# Binder substitutions at the surface of a four helix bundle protein

The target is a four helix bundle protein from a Deltaproteobacteria bacterium.

Target sequence: MLRVYWVSLEVVAELRPVIARIERHDRDLARQTKKASTSVPLNIAEGSFAHGGHRRERYQTACSSMRETMACCHAAEAAGYEPRVAEGTYAKMREVIGTLVNNLKR

Starting minibinder sequence: SREARRRDAEEMREIVRRAVDPDDVSEVGLDGDLRIVVRFRPSATPEARALTRKRVAASNRVLAQ

Predicted starting complex, target first:
Amino acid sequence: MLRVYWVSLEVVAELRPVIARIERHDRDLARQTKKASTSVPLNIAEGSFAHGGHRRERYQTACSSMRETMACCHAAEAAGYEPRVAEGTYAKMREVIGTLVNNLKR
Amino acid sequence: SREARRRDAEEMREIVRRAVDPDDVSEVGLDGDLRIVVRFRPSATPEARALTRKRVAASNRVLAQ
């Protein structure tokens, strides 16, 4: 769990310039991206201290927030905002999602 | 070991330093107990400080595991 938390913070750091570039074109999308991406590590941390249904709920929320983060980045690309998301950053987002999905399985 | 704990704390500190908003935070360090601490810029709003403190607290709880 320390690794997935750590990687989620790296995504937050790497998306700072991305969000700044989106903001020049679309303030609402930039805000949505910031909110989704920063909620991921908070929900991972909360889930790591919880058990049962609360743990599951927090990890599910972290997973959905990271999927939303990716969707916001893809939307910015499709809109022509040139957010310049590195492939390595997308790879980290996929790693976080995969780790959470695997953790949520029996 | 104490050396492994220090290495983990330094790595987390650097990631937190990269993740915090530089307009709000002038420094991210470690205290004597290897807890991450931040120094806010005067321009940081109360709301920004509260959010940053929440993120720092989460990181410190994860380190303590």

All structures and binding effects described here are computed, and none is measured.

## The loop beside target Arg16

Asp21 to Ser, applied to the starting binder, yields a far looser predicted binder. Either residue at this loop position only grazes target Arg16. Nearby, however, the backbones of binder Ala19 and Val20 lose their hydrogen bonds to that arginine, and binder Lys54 leaves target Leu42. Aspartate may help position the loop in this design, and new packing elsewhere does not appear to compensate. The starting design remains the running best.

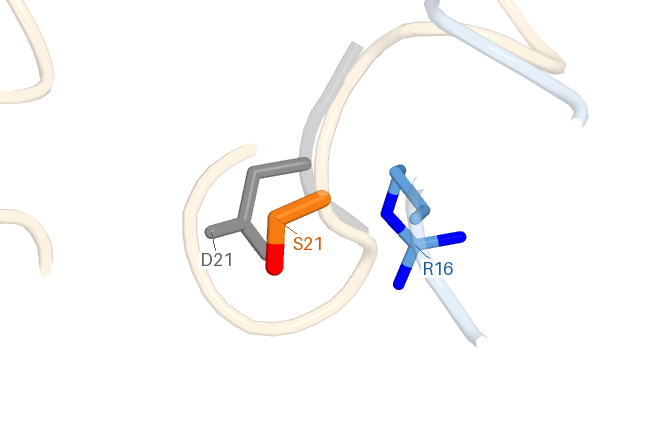
Asp21 to Ser beside target Arg16, with the old side chain in gray, the new one in orange and the target in blue. Here and below, any dashes link polar atoms that lie close in one sampled model; a bond that most other predictions lack is treated as absent in the text.

## The second helix along target Tyr5 and Leu42

With Glu11 to Arg, Ser59 to Leu and Val62 to Thr, predicted affinity is sharply down, and the variant has no reliable placement on the target. In the running best, binder Glu11 rests on target Trp6, binder Ser59 hydrogen bonds to target Tyr5, and binder Val62 meets target Leu2, Tyr5 and Ala45. The substitutions reverse a charge, remove a bonding hydroxyl and put a polar group in a nonpolar patch. Any of these could contribute.

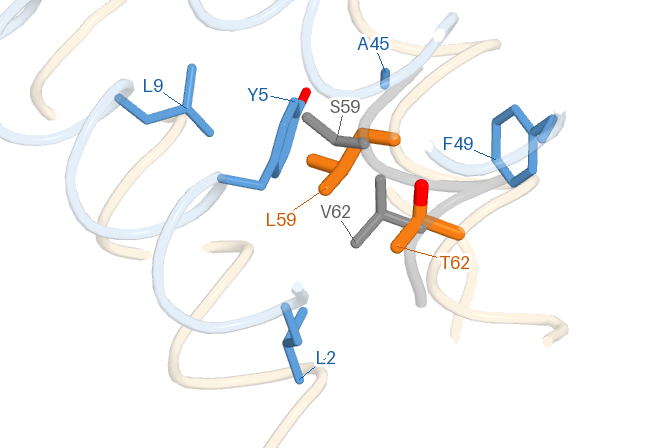
Val62 to Thr and Ser59 to Leu, laid onto the earlier pose, with target Leu2, Tyr5, Leu9, Ala45 and Phe49.

The Val62 to Ile change is neutral for predicted binding. Isoleucine keeps the valine's contacts with target Leu2, Tyr5 and Ala45 and, being one carbon larger, also reaches target Phe49. The patch seems to have room for the extra bulk without rewarding it, and the substitution is not kept.

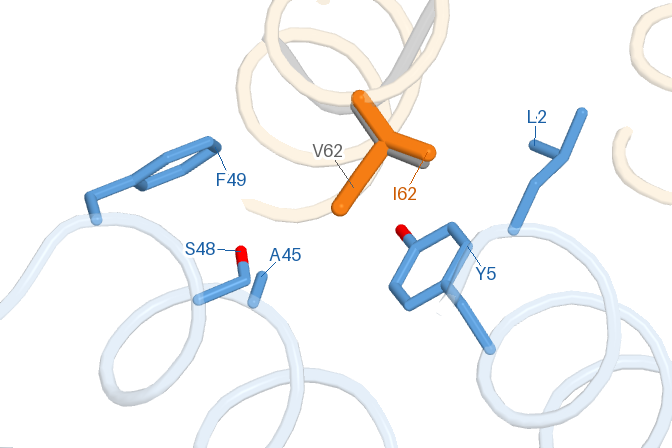
Val62 to Ile among target Leu2, Tyr5, Ala45, Ser48 and Phe49.

The call for Lys54 to Ile is that predicted binding is far down. Lys54, in the binder's second helix, lies against target Leu42, whereas isoleucine hardly reaches it. Lysine carries a long, flexible hydrocarbon stem beneath its charge, and that reach probably serves this contact better than a shorter, branched side chain does.

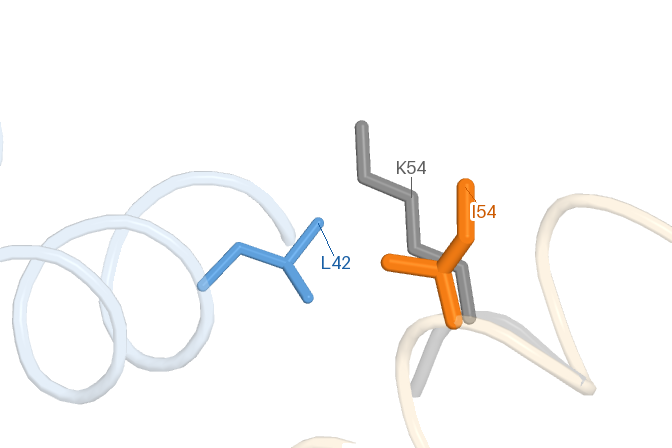
Lys54 to Ile next to target Leu42.

## The first helix and the surrounding contacts

Glu11 to Leu, Asp21 to Asn and Ala58 to Gly, applied together, yield a much looser predicted binder. The pose shifts, and binder residue 11 moves from target Trp6 to target Glu46. Binder Asn21 has no steady partner, and binder Gly58 only brushes target Leu9. The salt bridge from binder Arg18 to target Glu14 disappears, as do the backbone hydrogen bonds to target Arg16. The rearrangement may account for the loss, but cannot be traced to one substitution.

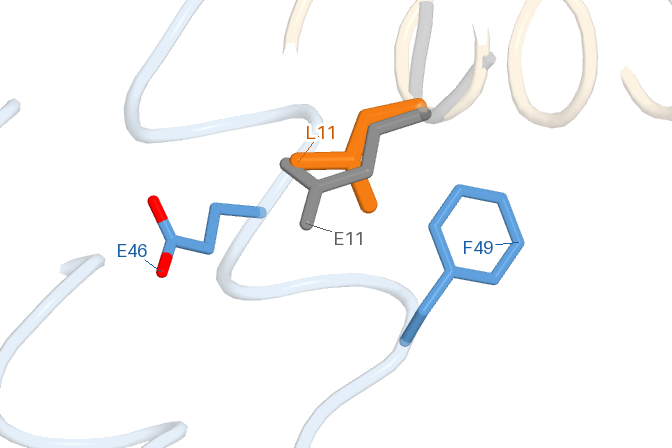
Glu11 to Leu near target Glu46 and Phe49, with the old binder laid onto the new pose.

For Met12 to Leu, Ala19 to Gly and Val20 to Ile, predicted affinity is flagged as down. Binder residue 12 trades target Tyr5 for target Trp6 and Leu9. At the end of the first helix, binder Gly19 lacks the methyl group that rested on target Val12, and neither it nor Ile20 keeps a backbone hydrogen bond to target Arg16. Binder Arg18 also loses its salt bridge. A flexible glycine may loosen this helix end, though its effect is not isolated.

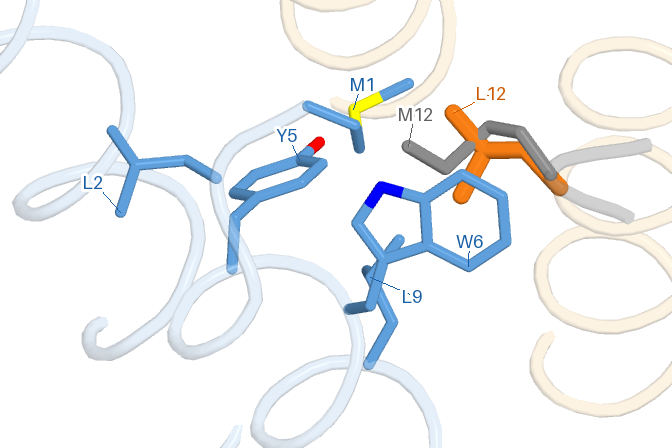
Met12 to Leu with target Met1, Leu2, Tyr5, Trp6 and Leu9.

The combined Ile15 to Asn, Lys54 to Arg and Ser59 to Thr change badly hurts predicted binding, and no dependable complex emerges. Binder Ile15 ordinarily covers target Trp6 and Leu9, a nonpolar surface that a polar amide is likely to suit poorly. The other substitutions are chemically milder, but they alter contacts with target Leu42 and Tyr5 and may share the cost.

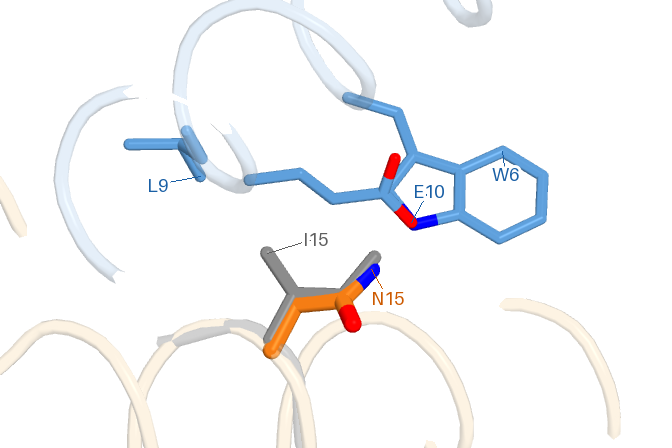
Ile15 to Asn, laid onto the earlier pose, against target Trp6, Leu9 and Glu10.

## The rim near target Arg16, Thr38 and Phe49

For Asp21 to Ser, Arg55 to Ala and Arg61 to Leu, the call is a steep fall in predicted binding, with the pose left uncertain. In the running best, binder Arg55 leans on target Thr38 and binder Arg61 on target Phe49. Shorter side chains may weaken these contacts, but Asp21 to Ser alone is already very costly in this design, so the arginines need not be responsible.

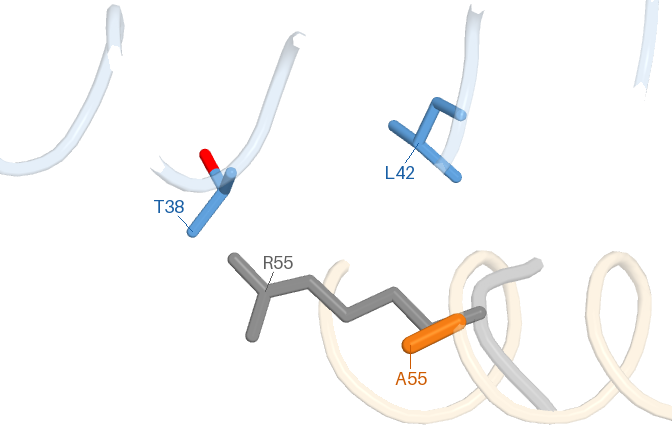
Arg55 to Ala near target Thr38 and Leu42.

Ala19 to Arg, applied alone, yields a far looser predicted binder that cannot be placed with confidence. Binder Ala19 sits against target Val12 while its backbone hydrogen bonds to target Arg16. Such a close approach probably leaves little room for a long side chain, and an added positive charge near the target's arginine may also be unfavorable.

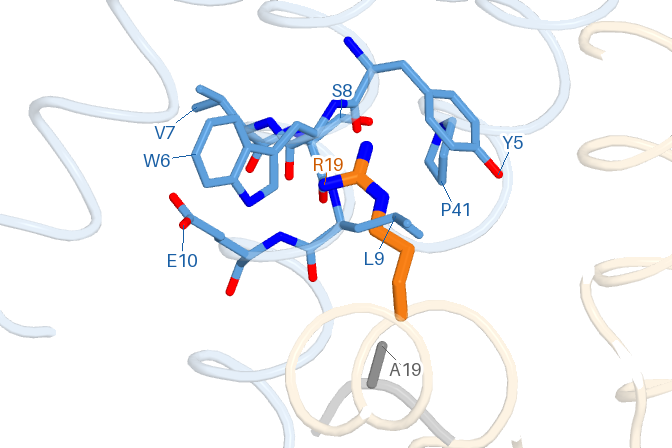
Ala19 to Arg, laid onto the earlier pose, with target Tyr5 through Glu10 and Pro41.

With Arg18 to Met, Asp21 to Tyr and Ala58 to Leu, predicted affinity registers far lower, and the binding geometry is unresolved. Methionine cannot replace the salt bridge from binder Arg18 to target Glu14. The other substitutions add bulk where the binder only skims the target, near Arg16 and near Tyr5, Leu42 and Ala45 on its surface. Lost charge pairing and crowding are both plausible causes.

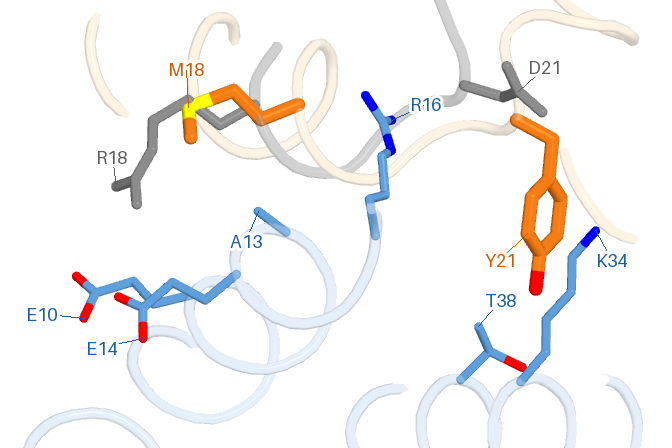
Arg18 to Met and Asp21 to Tyr with target Glu10, Ala13, Glu14, Arg16, Lys34 and Thr38.

The Val20 to Tyr, Arg55 to Leu and Gln65 to Asp change is about neutral for predicted binding and is not carried forward. Binder Tyr20 keeps the backbone hydrogen bond to target Arg16, and binder Asp65 stays on target Phe49. Binder Leu55 settles on target Pro41 and Leu42, while binder Leu51 takes over target Thr38. This nonpolar packing may offset the loss of the binder's Arg18 salt bridge and of its Ala19 hydrogen bond and Pro22 contact with target Arg16.

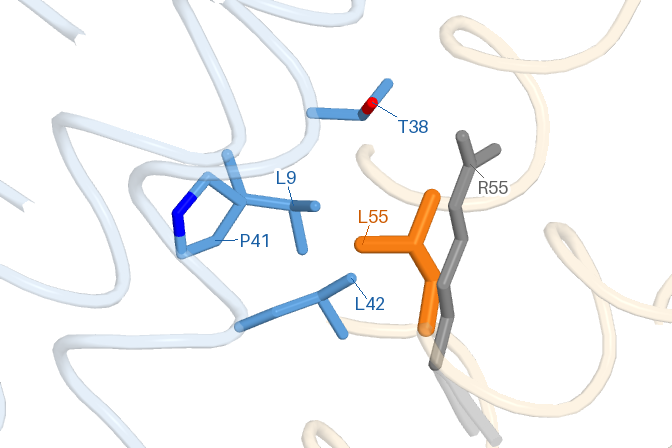
Arg55 to Leu among target Leu9, Thr38, Pro41 and Leu42.

The call for Arg18 to Glu, Arg55 to Asn and Gln65 to Ile is that predicted binding is far down, with no trustworthy pose. Binder Glu18 would face target Glu14, turning an attraction into a likely repulsion. The shorter Asn55 near target Thr38 and the nonpolar Ile65 near target Phe49 could also matter.

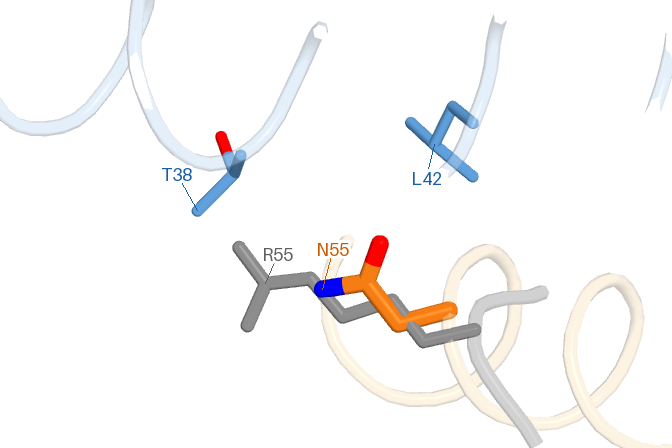
Arg55 to Asn beside target Thr38 and Leu42.

## The aromatic patch of target Tyr5, Trp6 and Phe49

Glu11 to Asp, Arg61 to Met and Val62 to Leu, applied to this binder, yield a looser predicted complex. Binder Asp11 still meets target Trp6, and binder Met61 still meets target Phe49. Binder Leu62 gains target Phe49 but gives up target Leu2, while binder Arg55 and Ala58 gain contacts with target Tyr5. Leucine's shape may fit less well, but the contacts do not clearly explain the decline.

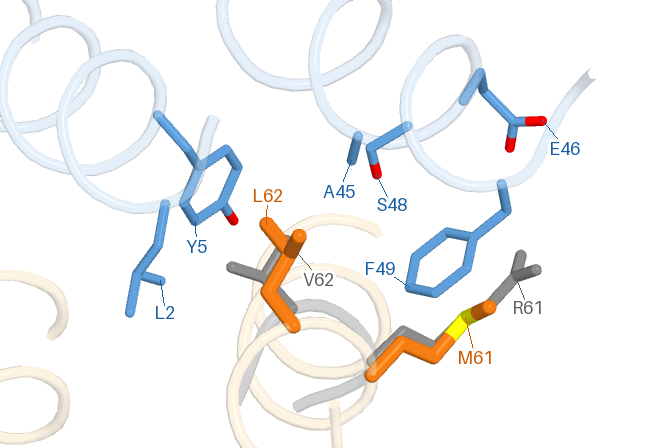
Val62 to Leu and Arg61 to Met with target Leu2, Tyr5, Ala45, Glu46, Ser48 and Phe49.

For Ser59 to Trp, predicted affinity is flagged as sharply down, and no convincing bound arrangement is found. Binder Ser59 nestles against target Tyr5 and hydrogen bonds to it through both backbone and side chain. Tryptophan removes the hydroxyl and probably cannot fit its large ring system into the same space.

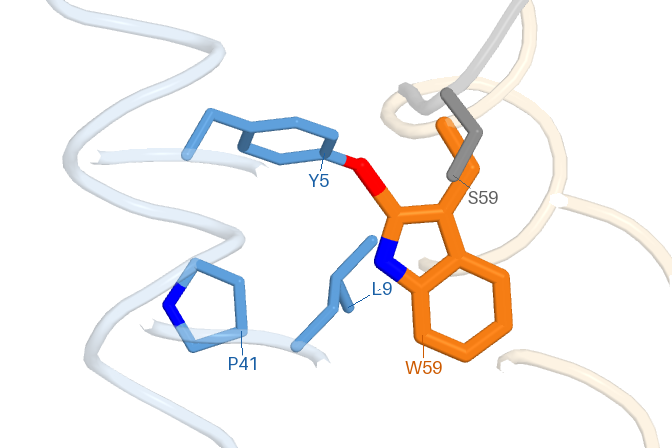
Ser59 to Trp near target Tyr5, Leu9 and Pro41.

The Thr45 to Ser, Arg55 to Ile and Val62 to Ile change helps predicted binding, and this variant becomes the running best. Binder Ile55 forms a backbone hydrogen bond to target Tyr5, binder Ala58 closes onto the same tyrosine, and binder Leu51 takes up target Thr38. Binder Ile62 adds target Phe49, while residue 45, in a binder loop, makes no steady contact before or after. Since Val62 to Ile alone is neutral, the gain probably needs at least one of the other substitutions, perhaps through closer seating of the second helix.

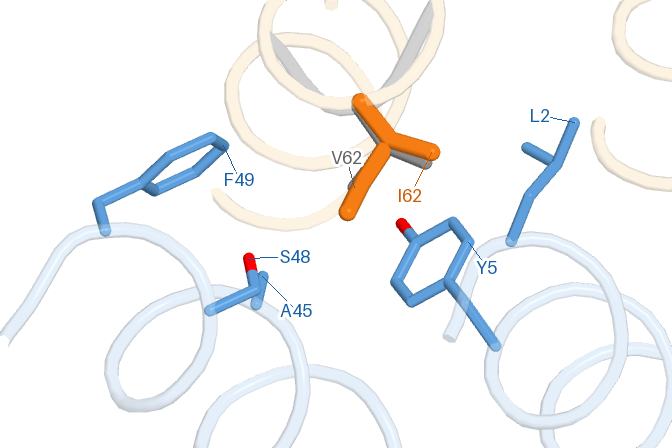
Val62 to Ile with target Leu2, Tyr5, Ala45, Ser48 and Phe49.

The call for Met12 to Gly is that predicted binding is up, and the substitution joins the running best. Binder Met12 lies on target Tyr5 and Trp6, whereas glycine scarcely reaches Trp6, and binder Glu11 loses that contact too. In exchange, binder Ala19 and Ile55 gain target Leu9, and binder Ser59 gains target Trp6. Removing the bulky methionine may let both helices settle closer, which suggests that a side chain can touch the target and still be in the way.

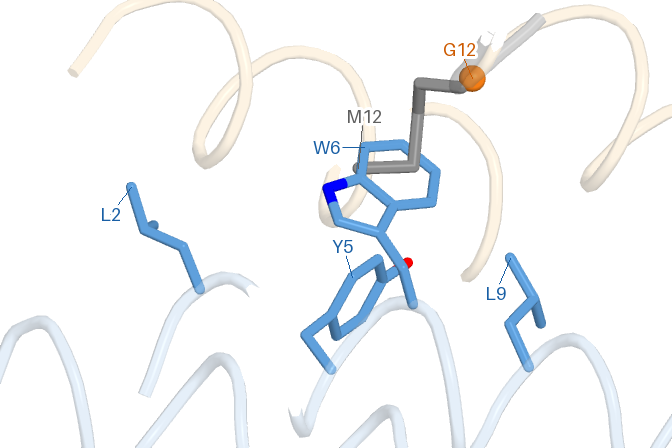
Met12 to Gly facing target Leu2, Tyr5, Trp6 and Leu9.

Ile62 to Val, applied to this design, yields a binder predicted to be equivalent to the running best. Valine keeps target Leu2, Tyr5 and Trp6 and gives up only target Phe49. As in the opposite exchange, that extra contact appears to matter little. The binder retains Ile62.

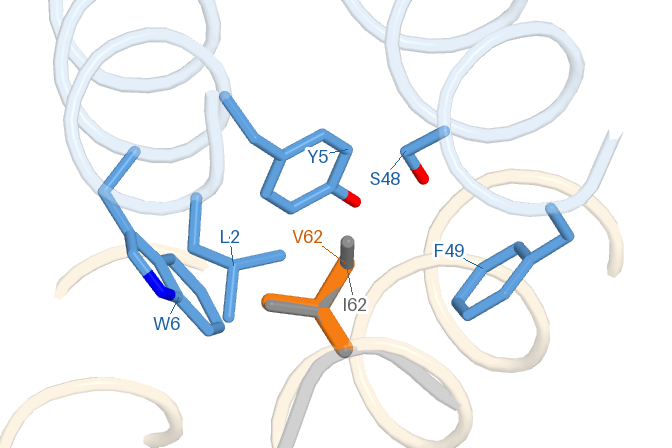
Ile62 to Val among target Leu2, Tyr5, Trp6, Ser48 and Phe49.

## The loop and second helix at target Arg16 and Tyr5

With Asp21 to Trp, Ser59 to Gly and Arg61 to Leu, predicted affinity is down. Binder Trp21 spreads beyond target Arg16 onto target Val12, Lys34 and Thr38, and binder Leu61 keeps target Phe49. Binder Gly59, however, loses the hydrogen bonds to target Tyr5 and most of the packing on target Tyr5 and Trp6. That loss plausibly outweighs the broader loop contact, although the substitutions are not tested separately.

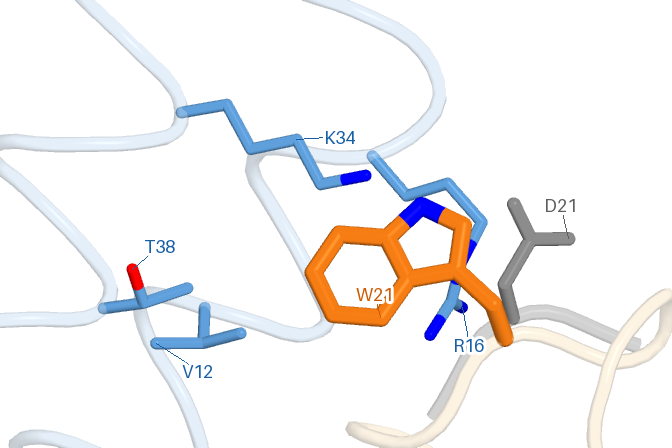
Asp21 to Trp with target Val12, Arg16, Lys34 and Thr38.

The Asp21 to Ser change, made in the current running best, is neutral for predicted binding and is not kept. Serine makes only slight contact with target Arg16, which also loses its hydrogen bonds to binder Ala19 and Val20 and its packing with binder Pro22. The same hydrogen bonds vanish when this substitution severely weakens the starting design's predicted binding, so their loss alone does not explain both results. Better seated helices may now make the loop less important.

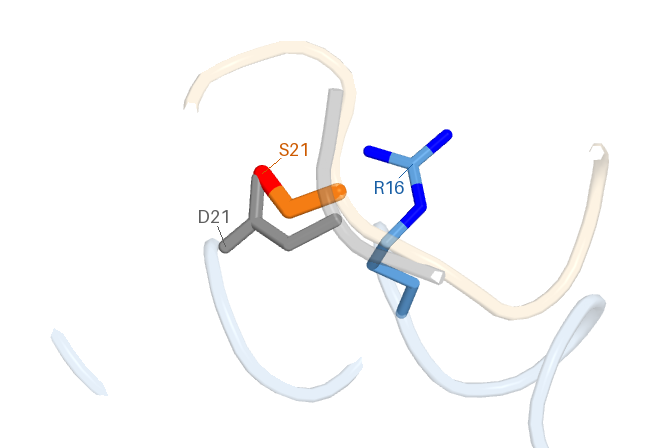
Asp21 to Ser alongside target Arg16.

## The interface as a whole

The overall best design carries Met12 to Gly, Thr45 to Ser, Arg55 to Ile and Val62 to Ile. It is predicted to bind far better than the start, and its interface is modelled with confidence.

Final sequence: SREARRRDAEEGREIVRRAVDPDDVSEVGLDGDLRIVVRFRPSASPEARALTRKIVAASNRILAQ

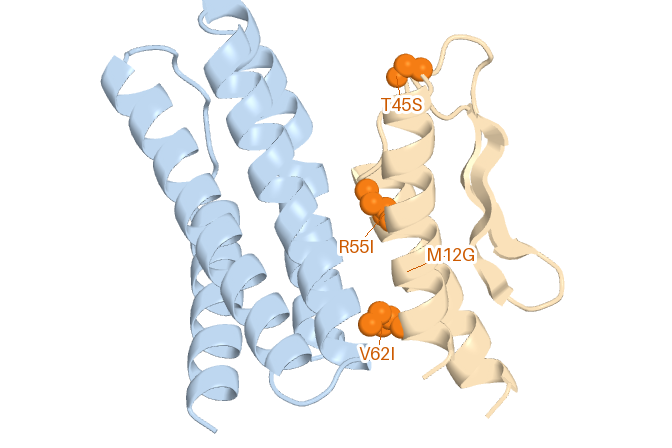
The final complex, with the target in pale blue, the binder in pale orange and the side chains that differ from the start as orange spheres.

The predictions favor a binder whose helices fit closely around target Tyr5, Trp6 and Leu9. In the binder's first helix, this means a nonpolar Ile15, glycine in preference to methionine at position 12, and a small Ala19. In its second helix, Ser59 supplies a compact hydrogen bonding partner for target Tyr5, supported by binder Ile55 and Ala58. Binder position 62 accepts valine or isoleucine about equally, and binder Leu63 adds packing on target Trp6.

Around this core, the favored design places the long binder Lys54 on target Leu42, binder Leu51 on target Thr38, and binder Arg61 and Gln65 on target Phe49. Binder residues 18 to 22 hold target Arg16, largely through backbone hydrogen bonds. Aspartate is the safer choice at binder position 21, although serine is tolerated in the final design.

The predictions argue most directly against arginine at binder position 19, tryptophan at 59 and isoleucine at 54. With less certainty, because the evidence comes from combined substitutions, they also disfavor polar residues at 15 and 62, a negative charge at 18, and leucine, threonine or glycine in place of Ser59.